# Tuning a helical minibinder against a DUF3303 protein

Target, a DUF3303 domain-containing protein from Rhodospirillales: MKNYIATHSFFSEKLKADCFEAIGSMSEGEIASSMTGERAICQMTWHDGGIGMEMVCWWKAESPDAIIDQLGDMNSFFTTESKELDQTIDFNAMRG

Starting binder, 64 residues: SEAEVEEWRRRWREALARRQEAYREVERRGSATEEDERRIARLLEVAKRLHRRYKELEAELARQ

A model of the two together, with the target as the first chain:
Amino acid sequence: MKNYIATHSFFSEKLKADCFEAIGSMSEGEIASSMTGERAICQMTWHDGGIGMEMVCWWKAESPDAIIDQLGDMNSFFTTESKELDQTIDFNAMRG
Amino acid sequence: SEAEVEEWRRRWREALARRQEAYREVERRGSATEEDERRIARLLEVAKRLHRRYKELEAELARQ
């Protein structure tokens, strides 16, 4: 699997609100399961609490296509553009 | 079959892309008509049906 930074851009304010409401109605286990597949596994999501129109995710995935597949119904709320990043600097590992 | 699963996945992804393009067209014009809203809603319903079918067939294949 490769590392991707995916940017999710919401289609509208209404769909953004709907997305956060849908996520808020799910248990932590349901959220994690929906973001975990054989071809794509979300590691982290960063957002600003709904102020802006974007969320940023770190994925380990086979391809950008695999990320879209894993997102499933979430694709109704936003578009996703992914960039592969093949180098990593882990400052926490360096700090020991 | 794997070919059947892939065909339904392709149809699902095409419905998603058509809906996304409909949003881009609305953005370019700066407004949405009632026809635009109906088309976007219909494409979502189609995409949901296709995704459900794709996942059902995928699960059937995994059991074989």

The target's site includes a helical stretch bearing acidic Asp65 and Asp69, then Gly72, Asn75 and Ser76, and a nonpolar patch around Phe11 and Leu15. The binder meets it mainly with the first of two helices.

Structures and outcomes are all computed, with each effect inferred by comparing predicted interfaces rather than measured. Each round mutates the incumbent, the best design so far. Mutated residues always belong to the binder, and the residues they touch to the target.

## Along the first helix

Arg9 forms salt bridges with Asp65 and Asp69, Arg19 hydrogen-bonds to Ser76's backbone, and Tyr23 rests against Phe11 and Leu15. Is changing arginine 9 to glutamine, arginine 19 to methionine and tyrosine 23 to aspartate harmful or helpful? Very harmful, the prediction says. No reliable pose emerges, perhaps because salt bridges are lost while a charge lands beside nonpolar side chains.

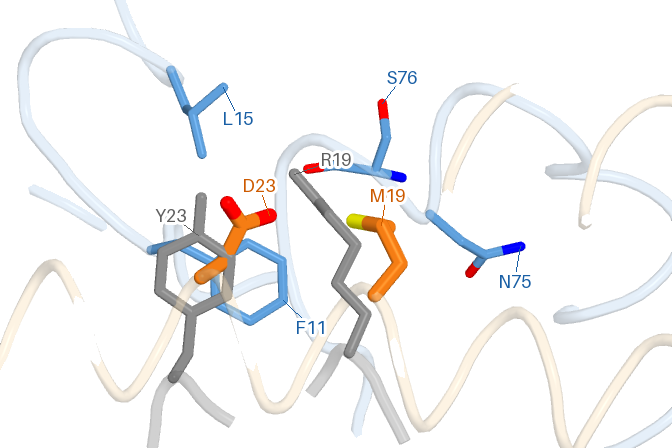
Arginine 19 to methionine and tyrosine 23 to aspartate near Phe11, Leu15, Asn75 and Ser76, with old side chains gray, new ones orange and target residues blue. In every panel, a dashed line is a polar contact in that particular model; the text goes by what most predictions agree on, which may be fewer bonds.

Next come glutamine 20 to proline, tyrosine 23 to valine and leucine 50 to phenylalanine. Gln20 touches Phe11 and Thr79, Tyr23 covers the nonpolar patch, and Leu50 has no lasting partner. Is the target held more firmly? No, far less firmly in the model, with no trustworthy placement. Proline, lacking a backbone NH, may disrupt the helix.

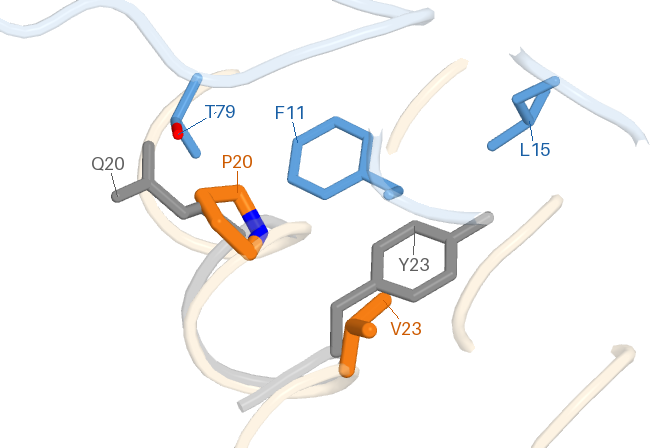
Glutamine 20 to proline and tyrosine 23 to valine, overlaid on the earlier pose near Phe11, Leu15 and Thr79.

Can a variant with arginine 9 to leucine, glutamine 20 to glutamate and tyrosine 23 to aspartate, altering contacts with both aspartates and Phe11, out-bind the incumbent? No, it is predicted to fall far short, and its pose is uncertain. The added negative charge probably suits an acidic site poorly.

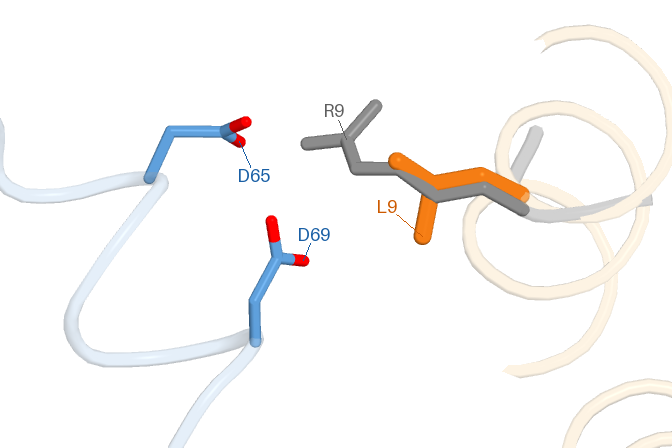
Arginine 9 to leucine, overlaid on the earlier pose near Asp65 and Asp69.

Are arginine 9 to leucine and arginine 19 to leucine, replacing partners of the aspartates and Ser76, a downgrade? Yes, a steep computed downgrade, without a dependable pose. Leucine's side chain can form neither salt bridges nor hydrogen bonds, a plausible cause.

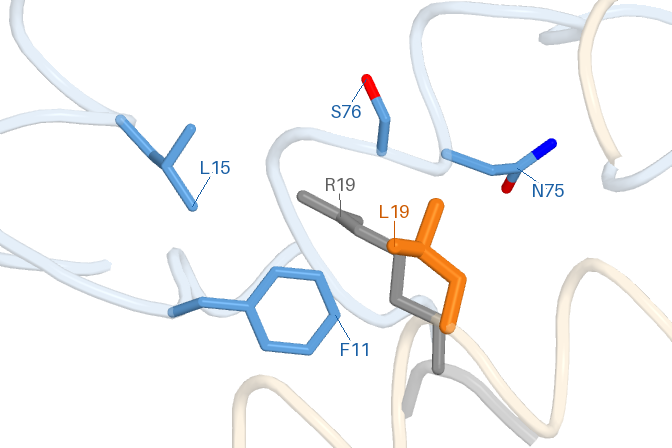
Arginine 19 to leucine near Phe11, Leu15, Asn75 and Ser76.

Now take glutamate 2 to arginine, tyrosine 23 to glutamine and alanine 47 to valine, of which only Tyr23 has steady contacts, on the nonpolar patch. True or false: the binder no longer binds as well. False; predicted binding is about the same, and the incumbent stays. Gln23 keeps Phe11 but loses Leu15, the binder's Gln20 gains a hydrogen bond to Asn75's backbone, and its Arg9 nears the target's like-charged Arg39. Position 23 apparently needs no ring.

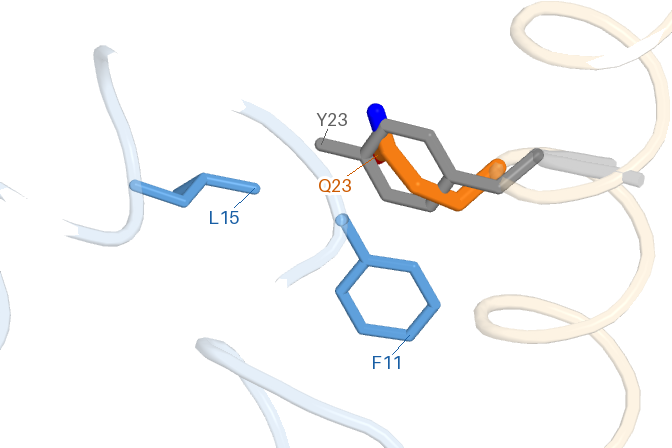
Tyrosine 23 to glutamine near Phe11 and Leu15.

## The aspartates and Ser76

Arg9 and Arg13 pair with both aspartates, Arg13 also touches Ile68, and Trp12 lies on Asp69 and Gly72. With arginine 9 to histidine, tryptophan 12 to tyrosine and arginine 13 to lysine, is affinity gained or lost? Much predicted affinity is lost, along with any clear pose. These conservative swaps may sacrifice reach and coverage.

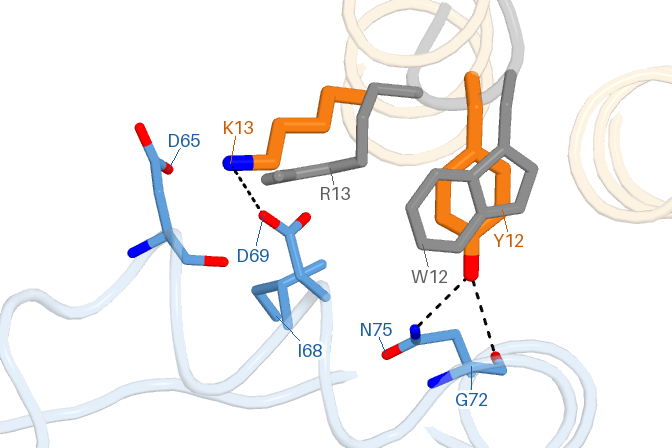
Tryptophan 12 to tyrosine and arginine 13 to lysine near Asp65, Ile68, Asp69, Gly72 and Asn75.

Do arginine 13 to leucine, arginine 19 to glycine and tyrosine 23 to histidine, at the aspartates, Ser76 and Phe11 respectively, harm or help? They apparently do great harm, leaving the modelled placement unresolved. Lost salt bridges and a helix-loosening glycine could both contribute.

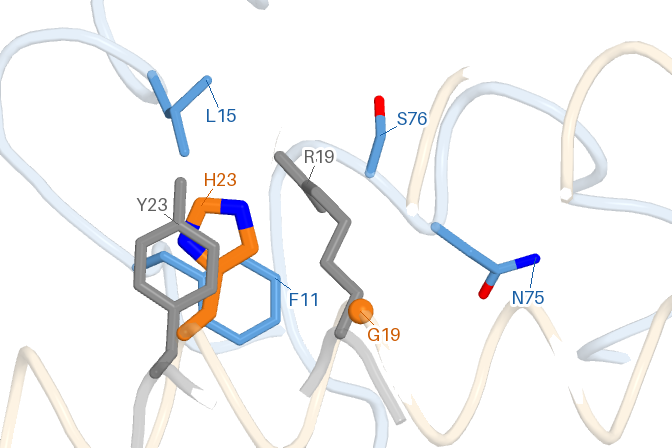
Tyrosine 23 to histidine and arginine 19 to glycine near Phe11, Leu15, Asn75 and Ser76.

Consider arginine 9 to methionine, glutamine 20 to glutamate and lysine 48 to arginine. The first two positions meet the aspartates and Phe11, while Lys48 only grazes Asp73. Is the grip firmer? No, it is predicted to be weaker, and the pose is doubtful. Again a positive charge goes and a negative one arrives, probably unwelcome here.

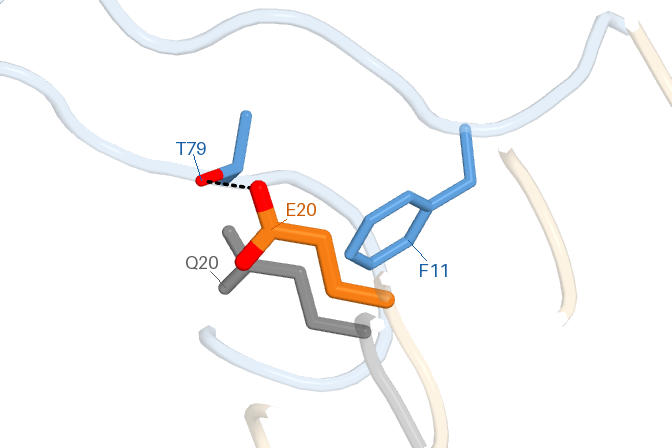
Glutamine 20 to glutamate near Phe11 and Thr79.

Leu16 leans on Asn75, Arg19 on Ser76 and Tyr23 on the nonpolar patch. Can leucine 16 to alanine, arginine 19 to glutamate and tyrosine 23 to leucine beat the incumbent? No, modelled binding falls far short, with no settled arrangement. Alanine may leave a gap, and glutamate cannot ordinarily donate a hydrogen bond.

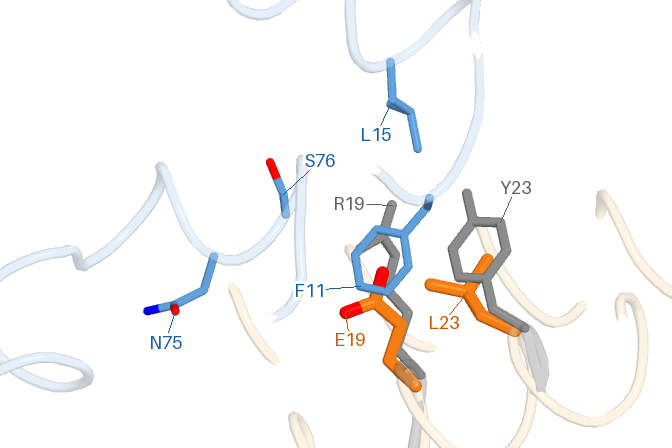
Tyrosine 23 to leucine and arginine 19 to glutamate, overlaid on the earlier pose near Phe11, Leu15, Asn75 and Ser76.

Should arginine 19 to phenylalanine with glutamine 20 to proline, replacing contacts with Ser76, Phe11 and Thr79, count as a downgrade? Yes, a large predicted one, without a credible pose. Proline could explain it alone, so we learn little about phenylalanine.

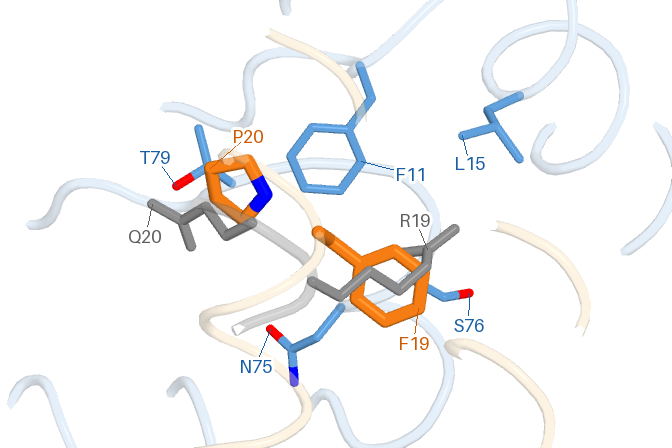
Arginine 19 to phenylalanine and glutamine 20 to proline near Phe11, Leu15, Asn75, Ser76 and Thr79.

## The second helix and the interface edges

Neither Arg29 nor Tyr54 touches the target steadily. True or false: arginine 29 to lysine with tyrosine 54 to tryptophan weakens binding. False; predicted binding improves, and this becomes the incumbent. Trp54 reaches Asp69 from the second helix while Lys29 stays clear. The larger ring is the likelier contributor, though it is not tested alone.

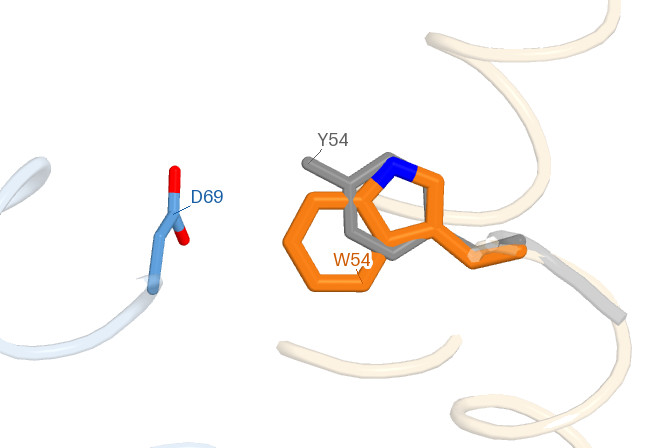
Tyrosine 54 to tryptophan near Asp69.

Do arginine 9 to lysine, tryptophan 12 to arginine and arginine 19 to glutamine, at the aspartates, Gly72 and Ser76, gain or lose affinity? Computed affinity drops sharply, and no convincing pose remains. Positive charge alone seems insufficient; tryptophan's flat face may matter over Gly72, which has no side chain.

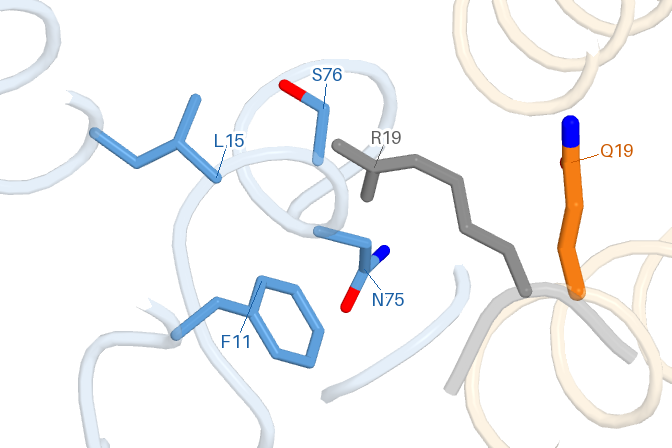
Arginine 19 to glutamine, overlaid on the earlier pose near Phe11, Leu15, Asn75 and Ser76.

Tyr23 covers Phe11 and Leu15, whereas Arg24 has no regular partner. Is tyrosine 23 to arginine with arginine 24 to leucine harmful or helpful? Harmful, by prediction. Yet Arg23 keeps both contacts and Leu24 adds Phe11 and Thr79, so the contacts do not explain the loss.

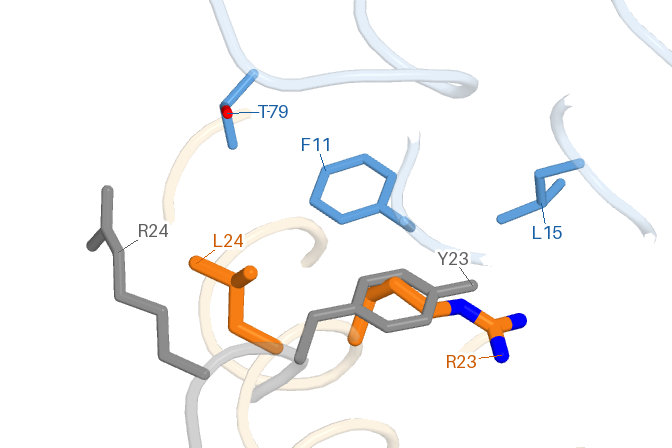
Tyrosine 23 to arginine and arginine 24 to leucine near Phe11, Leu15 and Thr79.

Would arginine 9 to methionine, arginine 13 to threonine and arginine 19 to glutamine, replacing partners of the aspartates and Ser76, hold the target more firmly? No, far less firmly in the model, which cannot place the binder reliably. Both aspartates lose their salt-bridge partners, a likely cause.

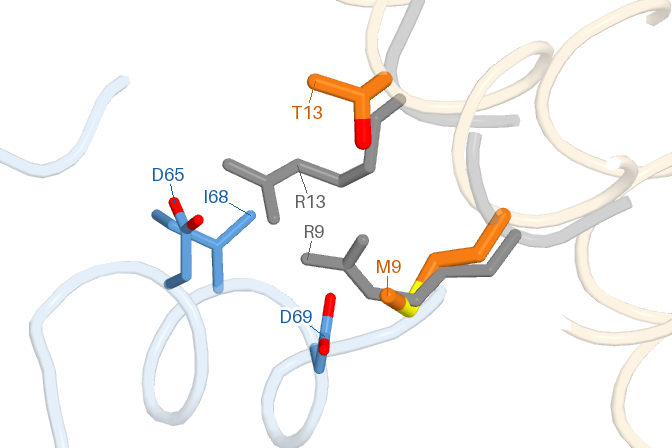
Arginine 9 to methionine and arginine 13 to threonine, overlaid on the earlier pose near Asp65, Ile68 and Asp69.

## From Phe11 to Asp65

Arg19 bonds to Ser76, Tyr23 sits on the nonpolar patch, and Glu27 makes no steady contact. Can arginine 19 to tyrosine, tyrosine 23 to arginine and glutamate 27 to lysine out-bind the incumbent? Yes, by a wide predicted margin, and all three carry forward.

Tyr19 preserves the Ser76 backbone bond, and Arg23 still touches Phe11 and Leu15. Lys27 lies against Phe11 and hydrogen-bonds to Phe10's backbone. The binder's Gln20 gives up Thr79 but bonds to the backbones of Asn75 and Phe78. This wider network plausibly explains the gain, though no single mutation can claim it.

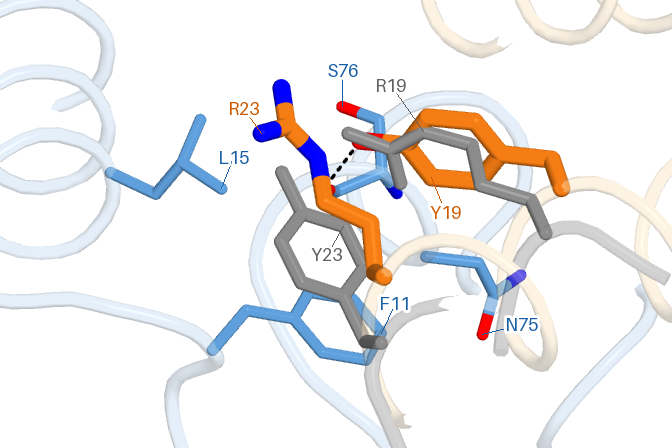
Arginine 19 to tyrosine and tyrosine 23 to arginine near Phe11, Leu15, Asn75 and Ser76.

Arg13 holds both aspartates, Arg23 the nonpolar patch and Trp54 Asp69. Are arginine 13 to histidine, arginine 23 to asparagine and tryptophan 54 to lysine a downgrade? Yes, a severe one in the prediction. His13 hydrogen-bonds to Asp69 but forms no salt bridges, Asn23 loses Leu15, and Lys54 hardly reaches Asp69. New contacts from the binder's Gln20 and Arg24 apparently cannot compensate.

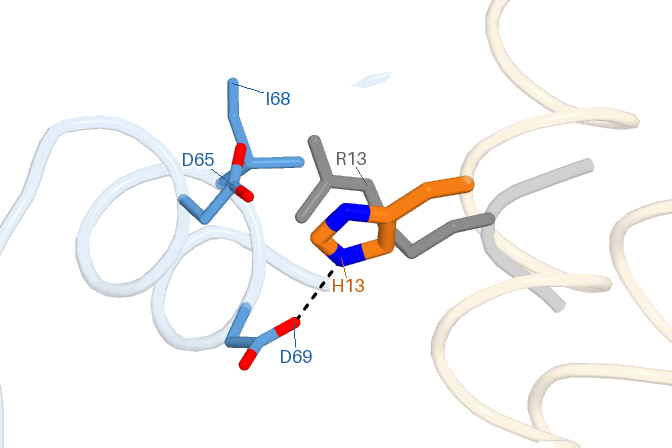
Arginine 13 to histidine near Asp65, Ile68 and Asp69.

Arg24 now brushes Phe11 and Thr79, while Glu4 and Glu34 lack steady partners. True or false: glutamate 4 to valine, arginine 24 to leucine and glutamate 34 to glycine weaken binding. False; modelled binding improves, making this the incumbent. Only Leu24 touches the target, settling against Phe11 and Thr79, though removing two acids may also help. Leu24 appeared earlier in a losing pair, so its value may depend on its neighbors.

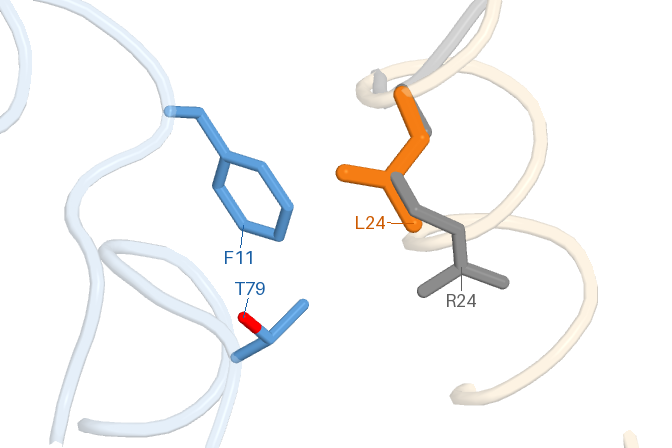
Arginine 24 to leucine near Phe11 and Thr79.

With arginine 13 to glycine and leucine 16 to methionine, replacing partners of the aspartates, Ile68 and Asn75, does affinity rise or fall? Predicted affinity falls. Met16 retains Asn75 but Gly13 loses its contacts, making the missing arginine the likelier cause.

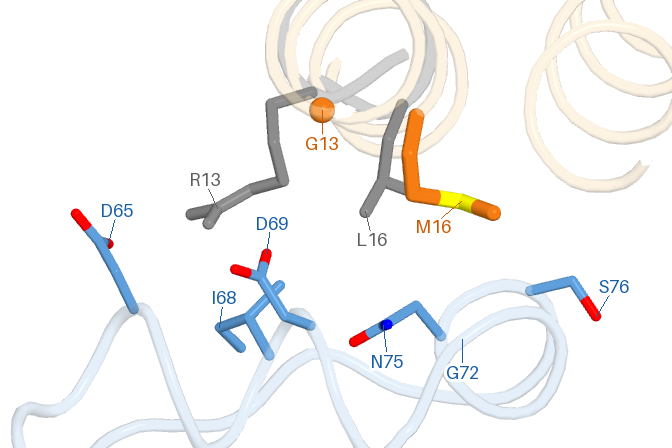
Leucine 16 to methionine and arginine 13 to glycine near Asp65, Ile68, Asp69, Gly72, Asn75 and Ser76.

## What the target wants

The best design carries Val4, Tyr19, Arg23, Leu24, Lys27, Lys29, Gly34 and Trp54. It is predicted to bind far better than the start, with a confidently modelled interface.

Its sequence: SEAVVEEWRRRWREALARYQEARLEVKRKGSATGEDERRIARLLEVAKRLHRRWKELEAELARQ

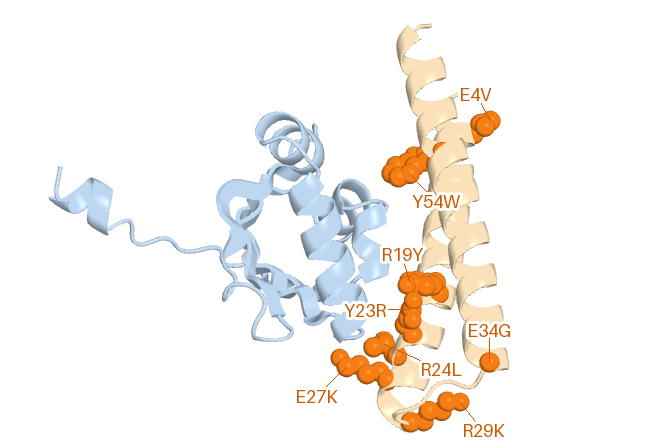
The final complex, with the target pale blue, the binder pale orange and side chains that differ from the start as orange spheres.

At the target's Asp65 and Asp69, the predictions favor binder arginines at 9 and 13, flanked by broad tryptophans at 12 and 54, with His51 against Gly72. Mid-site, they favor Leu16 against Asn75 and side chains that hydrogen-bond to the target's backbone, Tyr19 and Gln20. Around Phe11, they favor Arg23, Leu24 and Lys27 together, all offering nonpolar carbon to pack against, with lysine also reaching Phe10's backbone.

They disfavor proline at 20, acids at 19, 20 or 23, and replacing Arg9, Trp12 or Arg13. Since every mutation comes with companions, these preferences are firmer for the combinations than for any one residue.